The binder covered a patch of β-strands and neighbouring loops on its target, a tail protein from metagenomic sequences (possibly a single domain of it). This surface mixed aromatic and aliphatic side chains with charged ones, several of them acidic.

Target sequence: MARVTRTITSDAFTDPVKLSGYFNLSISGTWTGTITVQRSFDLGDTWHDVDTFTANTEEYGLEPEHTNAVYYRIGAKSSAFTGGSCNLRLSN

Starting binder, a nanobody (VHH): QVQLVESGGGLVQPRGSLRLSCAASGFTFSNRLMSWYRQAPGKEREMVSTISSDGRYTNYSDSVKGRFTISRDNAKNTVYLHMNSLKPEDTAVYYCNAGVFRRNPWGQGTQVTVSS

Predicted complex (target, then binder):
């Protein structure tokens, strides 16, 4: 089981979390801006955008890769967080 | 409105080749991971391949690795699946998907049938 959380008030990401198979995403709070989910195939050296969110969300994702470590993070890219406080979670 | 339209499926003999295309509109294609999935009758939909938003990183299921190649053209908002050395077990409806989340859009699919 894997889990990462962070409450952000500025441009920042959660710590990386290794995910495979089904996983949960939670975005909550009172905030404005754009939240981005990213994943990495090289242990966090480079990150690739997966999706973006502009509102509170509870969602399921599916990471199909089972044979290599795939890391995820969720947060706000540079200049993407515009106000408030946002609670972020990725878990399975 | 987000649309994904798959094409290029058909009937092909074993060891044949096909190229599938997925034309995307209604979202910023260059910011999205793209994937191909397939579903055979009576089976769950399974991942075939993924490609990162910039095209630099690809993954393949073990069943297709070495035979299929995913690529994308961000200028044309299109993702491709080049299928070589096709086998009867590759018979399925092939879908593209724009992301990894359930809410993410799916196309209507294109049928690939491999038989002699």
């Amino acid at each position: 089981m894997a889990r990462v959380t962070r409450t952000i008030t500025s441009d920042a990401f959660t710590d990386p979390v290794k995910l495979s198979g089904y996983f949960n995403l939670s975005i909550s709070g009172t905030w404005t801006g754009t939240i981005t989910v990213q994943r990495s195939f090289d242990l966090g050296d480079t990150w690739h955008d997966v999706d973006t969110f502009t509102a509170n969300t509870e969602e399921y994702g599916l990471e199909p890769e089972h044979t290599n470590a795939v890391y995820y993070r969720i947060g706000a890219k540079s200049s993407a967080f515009t106000g408030g406080s946002c609670n972020l979670r990725l878990s399975n | 409105q987000v649309q994904l339209v798959e094409s290029g499926g058909g009937l092909v003999q074993p060891r044949g080749s096909l190229r599938l295309s997925c034309a995307a509109s209604g979202f910023t294609f260059s910011n999205r991971l793209m994937s191909w999935y397939r579903q055979a009758p009576g089976k769950e939909r399974e991942m075939v391949s993924t490609i990162s938003s910039d095209g630099r990183y690809t993954n393949y299921s073990d069943s297709v690795k070495g035979r299929f190649t995913i690529s994308r053209d961000n200028a044309k908002n299109t993702v491709y699946l080049h299928m070589n050395s096709l086998k009867p077990e590759d018979t399925a409806v092939y879908y593209c998907n724009a992301g990894v989340f359930r809410r993410n859009p799916w196309g209507q699919g294109t049928q690939v049938t491999v038989s002699s």

Residues are numbered sequentially along each chain, not by an antibody scheme. All structures and changes in binding were computed, and none was checked by experiment.

Of the nanobody's three binding loops, CDR3 reached most widely across the site. Its F101 lay against target F23, L25, V37, F53 and their neighbours, while its R103 joined R32 of CDR1 in forming salt bridges to target D51. CDR2 rested on target F41 and H48. Each design below was built on the running best and compared with it.

## Design 1: N59W

The CDR2 replacement N59W was predicted to be tolerated. Asparagine had rested against target F41, whereas the larger tryptophan lay against target E65. Trading one contact for another apparently brought no net benefit, and the starting nanobody remained the running best.

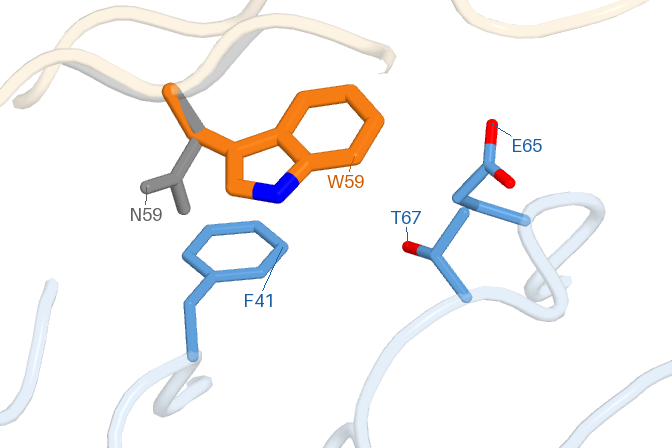
N59W near target F41, E65 and T67 (blue), with the old side chain in gray, the new one in orange and the old binder laid onto the new pose. Each close-up shows one of several predicted models, with close polar atoms joined by dashes; a bond that most other predictions lack is treated as absent in the text.

## Design 2: V100D

With V100D in CDR3, computed binding went down. Valine had touched target V50 and shared a backbone hydrogen bond with target L62. The aspartate variant could not be placed reliably on the target, perhaps because burying a charge among nonpolar groups is costly. Valine stayed.

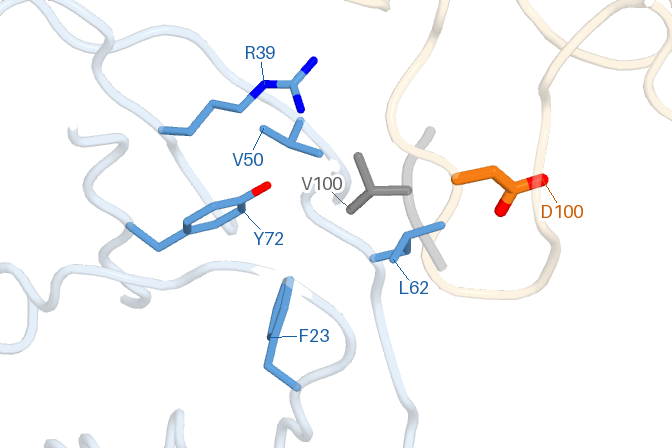
V100D among target F23, R39, V50, L62 and Y72.

## Design 3: L33I

L33I in CDR1 left computed binding about level. Leucine had leaned on target R39, and its isomer isoleucine did the same while also reaching target V50. The added contact made no evident difference, and leucine was retained.

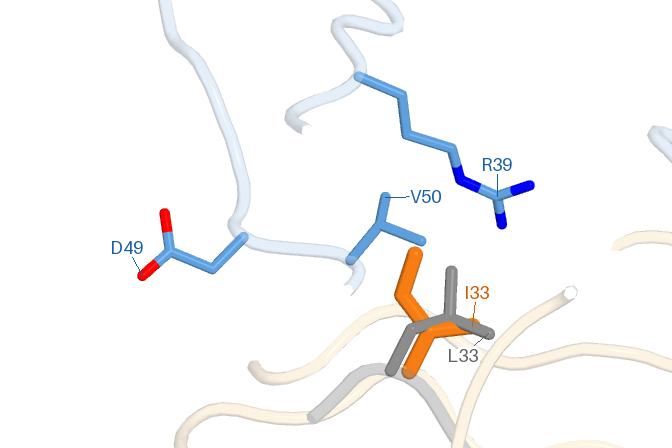
L33I beside target R39, D49 and V50.

## Design 4: N31H and R32K

Together, the CDR1 replacements N31H and R32K were predicted to be strongly advantageous. Asparagine had only grazed target D49, whereas histidine sat against target T52 and hydrogen-bonded to it. Lysine preserved the salt bridge to target D51 and also packed against it, and binder L33 gained a backbone hydrogen bond with target V50. The loop seemed better seated, though neither replacement could be credited alone. This design became the running best.

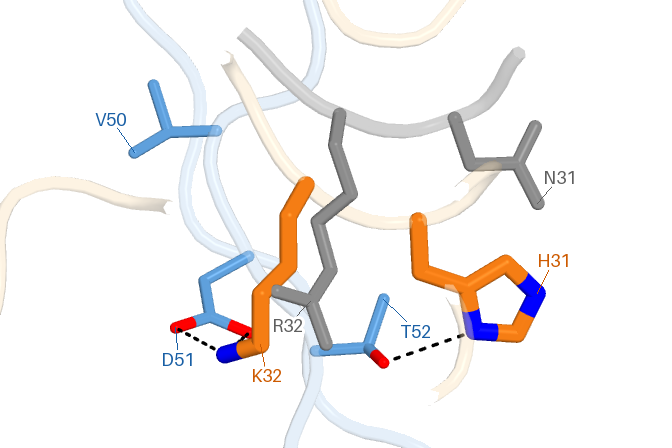
N31H and R32K with target V50, D51 and T52.

## Design 5: S53D

Computed binding went up with S53D in CDR2, which was carried forward. Serine had scarcely reached target D49. Aspartate packed against target H48 and formed hydrogen bonds with both H48 and the backbone of D49. These bonds presumably outweighed the repulsion from bringing a negative charge close to the D49 side chain.

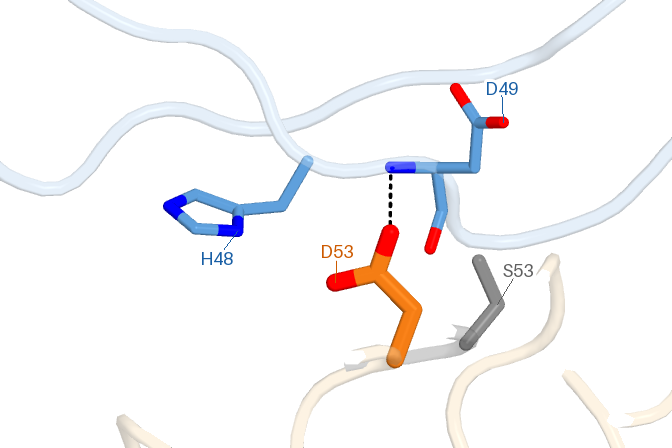
S53D next to target H48 and D49.

## Design 6: Y57D

Y57D in CDR2 was predicted to be severely damaging and was discarded. The tyrosine ring had spanned target F41 and H48, but aspartate reached only F41. Although binder S52 now touched H48, this apparently could not substitute for a broad aromatic surface lying against two rings.

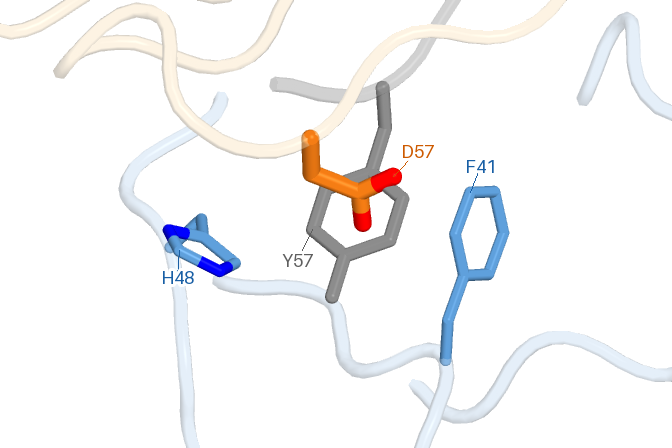
Y57D with target F41 and H48.

## Design 7: V100A

The CDR3 replacement V100A was predicted to be advantageous and entered the running best. Alanine kept the backbone hydrogen bond with target L62 but gave up valine's packing against target F23 and V50. The contacts did not explain the gain.

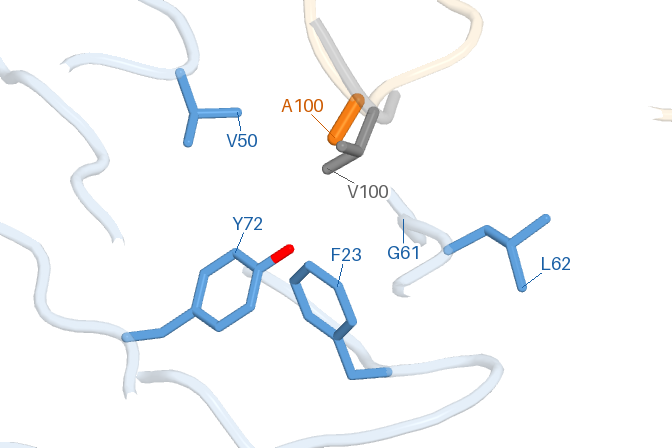
V100A amid target F23, V50, L62 and Y72.

## Design 8: D53K

Reversing a CDR2 charge with D53K sent computed binding sharply down, so aspartate stayed. It had hydrogen-bonded to target H48 and the D49 backbone, whereas the lysine variant had no dependable bound arrangement. Lysine might seem a natural partner for acidic D49, but it is longer and cannot accept hydrogen bonds when charged, which may have mattered more.

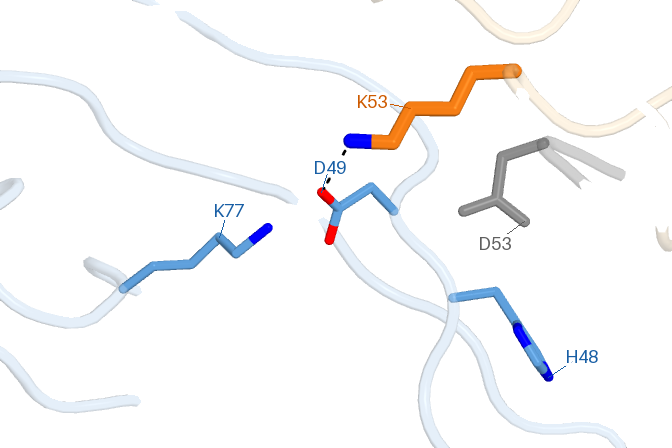
D53K near target H48, D49 and K77.

## Design 9: R102K and N104K

The CDR3 pair R102K and N104K was predicted to be tolerated. R102 had brushed target E59 and Y60, and N104 had by now no stable partner. K102 packed against Y60, K104 formed a salt bridge with target D51, and binder K32 gained a hydrogen bond to target T52. Since D51 already had positive partners, another may have added little. Neither replacement was kept.

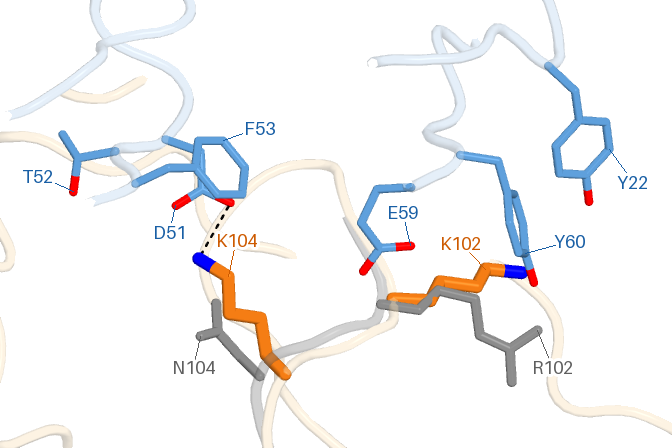
R102K and N104K with target D51, T52, E59 and Y60.

## Design 10: K32W and N59L

Combining K32W in CDR1 with N59L in CDR2 was predicted to be highly damaging. Lysine had supplied a salt bridge to target D51, while asparagine had touched target P64 and hydrogen-bonded to target E65. The new complex was too uncertain to interpret. Losing either polar interaction could have contributed, and both replacements were dropped.

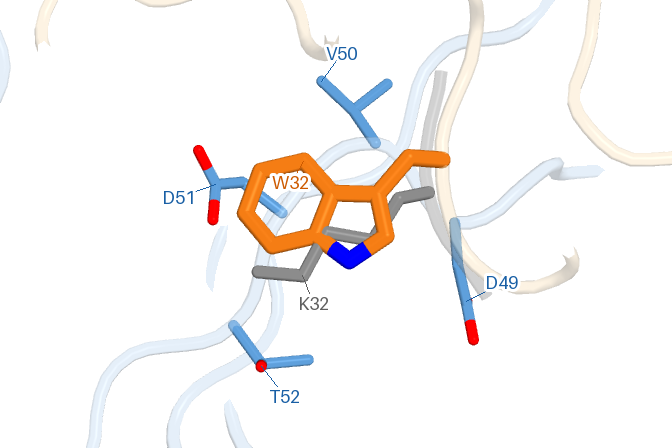
K32W beside target D49, V50, D51 and T52.

## Design 11: K32R

When K32R restored the original CDR1 arginine, computed binding went up, giving a new running best. Both side chains packed against target D51 and formed a salt bridge with it, but binder H31 now also rested on target D49. Arginine's flat, branched charged group may have suited the carboxylate better. In hindsight, this suggested that histidine had driven the gain in design 4.

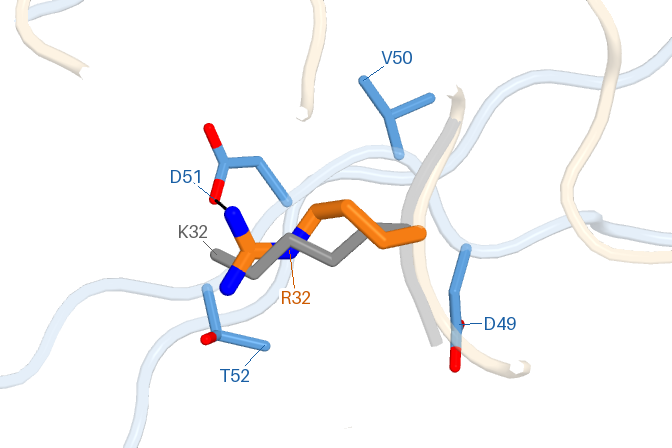
K32R alongside target D49, V50, D51 and T52.

## Design 12: A100I

A100I in CDR3 made little difference to computed binding and was not retained. Isoleucine reached target F23, V50 and Y72, but alanine's backbone hydrogen bond with target L62 disappeared. The added nonpolar packing and the lost bond may have roughly cancelled.

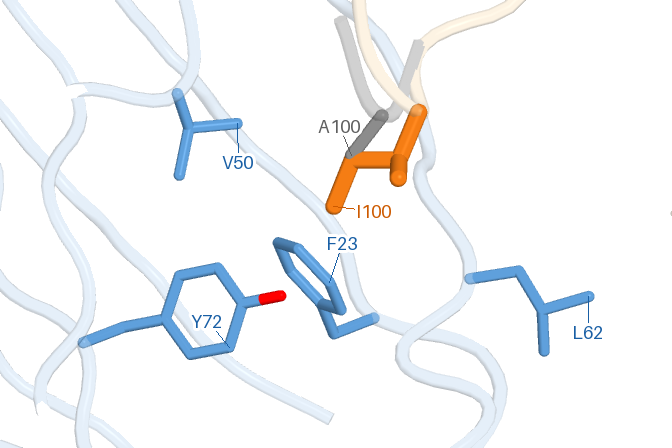
A100I among target F23, V50, L62 and Y72.

## Design 13: N59W and A100I

Made together, N59W in CDR2 and A100I in CDR3 were predicted to be advantageous, and both were carried forward. Tryptophan kept asparagine's contact with target P64 and replaced its hydrogen bond to target E65 with packing. Isoleucine again exchanged the bond to target L62 for contacts with F23, V50 and Y72.

Only tryptophan distinguished this design from design 12, suggesting that its broad ring helped on the target loop. It had been neutral in design 1, however, so its value seemed to depend on I100 or on the other intervening replacements.

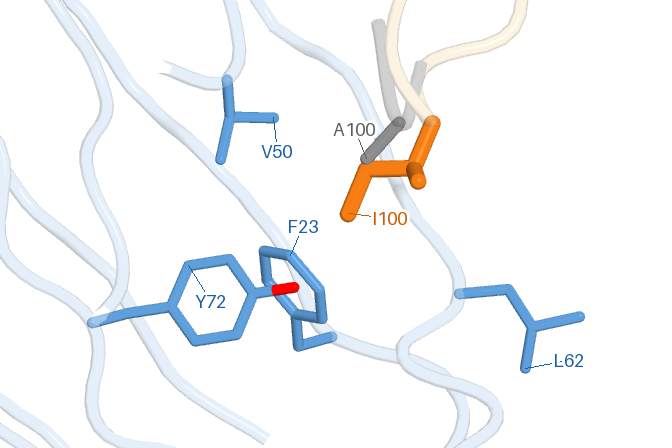
A100I in the paired design, with target F23, V50, L62 and Y72.

## Design 14: D53S and I100V

Two returns to starting residues, D53S in CDR2 and I100V in CDR3, drove computed binding far down and were rejected. Serine lost aspartate's hydrogen bonds and only skimmed target H48 and D49. Valine lost target Y72 but regained the backbone bond with target L62.

Elsewhere, binder F101 and R103 gained contacts with target E59, while binder H31 left D49 and L33 lost its backbone bond to target V50. A loosened hold on this strand would fit design 5, although the two replacements were not separated here.

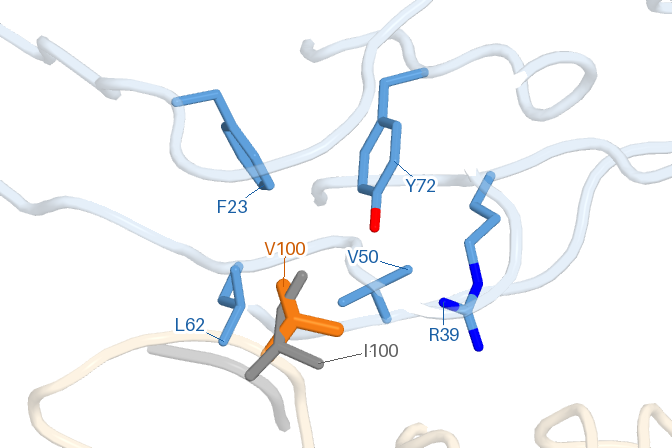
I100V near target F23, V50, L62 and Y72.

## Design 15: G99K

G99K in CDR3 was predicted to be very damaging, and glycine stayed. Glycine had made only glancing contact with target V50 and D51. Lysine found no lasting partner, even though binder I100 recovered the backbone bond to target L62. The contacts left the loss unexplained, but the loop may have needed glycine's small size or flexibility.

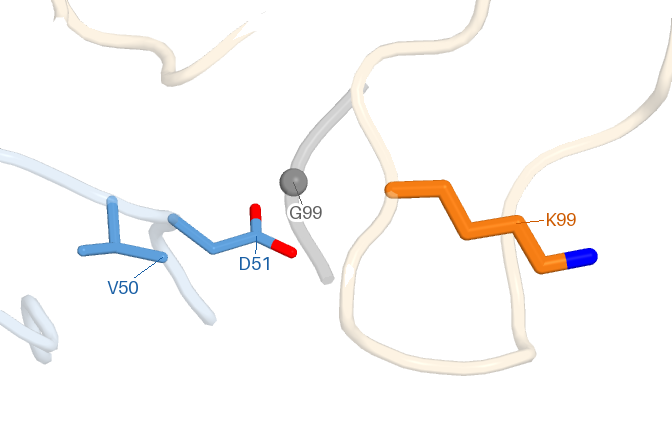
G99K beside target V50 and D51.

## Design 16: L33Y and W59Y

Computed binding went down steeply with L33Y in CDR1 and W59Y in CDR2, and neither was adopted. Y33 preserved leucine's packing and backbone bond with target V50, adding packing and a hydrogen bond to target R39. Y59 kept tryptophan's contact with target P64 but not E65, and binder D53 stopped packing against target D49. The losses may have outweighed the additions, though neither replacement could be blamed alone.

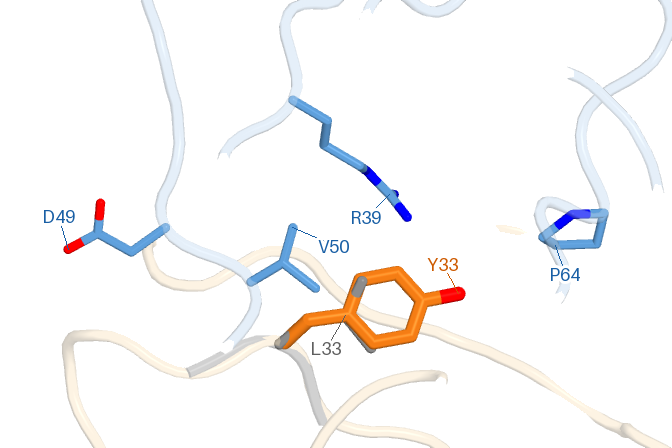
L33Y with target R39, D49, V50 and P64.

## Design 17: D53S and G99F

D53S in CDR2 with G99F in CDR3 was predicted to be severely damaging, leaving the running best unchanged. Aspartate had bonded to target H48 and the D49 backbone, and glycine had lain just within reach of target V50 and D51. No trustworthy complex emerged for the variant. Lost hydrogen bonds, crowding by phenylalanine or both could have been responsible.

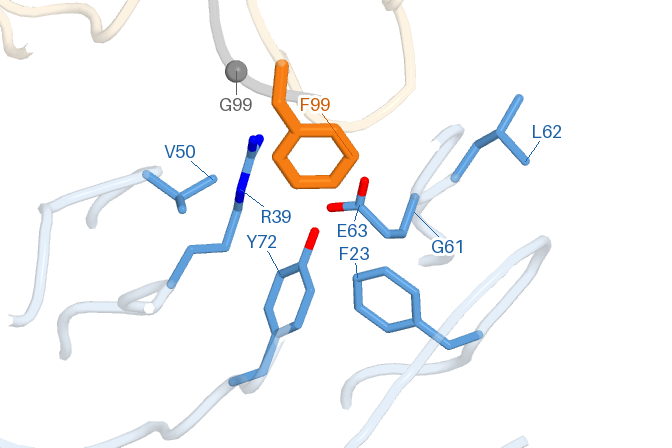
G99F amid target F23, R39, V50, L62 and Y72.

## What the predictions favored

Design 13 was the best overall, with far better computed binding than the start and a confidently modelled interface. It carried N31H, S53D, N59W and V100I.

Final sequence: QVQLVESGGGLVQPRGSLRLSCAASGFTFSHRLMSWYRQAPGKEREMVSTISDDGRYTWYSDSVKGRFTISRDNAKNTVYLHMNSLKPEDTAVYYCNAGIFRRNPWGQGTQVTVSS

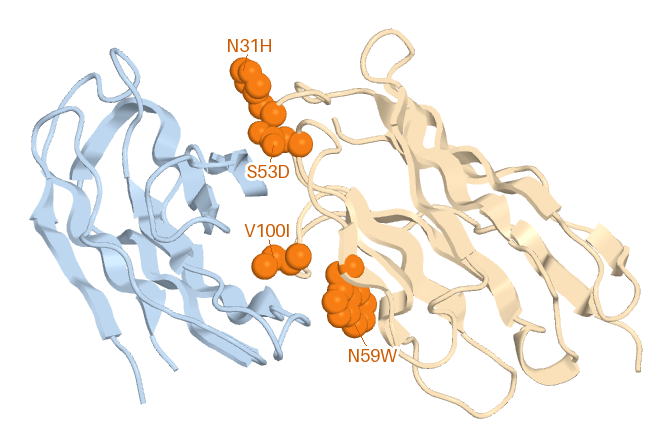
The final complex, with the target in pale blue, the binder in pale orange and side chains differing from the start as orange spheres.

The predictions favored a binder that combined nonpolar packing with a polar hold on the target strand from H48 to F53. Along that strand, binder D53 hydrogen-bonded to H48 and the D49 backbone, H31 rested on D49, and L33 paired its backbone with V50. Target D51 took positive partners at binder positions 32 and 103, with arginine preferred to lysine at 32.

Aromatic side chains supplied much of the packing. Binder F101, which was never varied, covered the patch around target F23 and F53, Y57 spanned target F41 and H48, and W59 lay on target P64 and E65. Binder position 100 suited a nonpolar residue, either alanine or isoleucine, with isoleucine alongside W59 faring best.

The predictions argued against aspartate at binder positions 57 and 100, and against lysine in place of D53 or G99. They also disfavored the pairs K32W with N59L, L33Y with W59Y, and D53S with either I100V or G99F.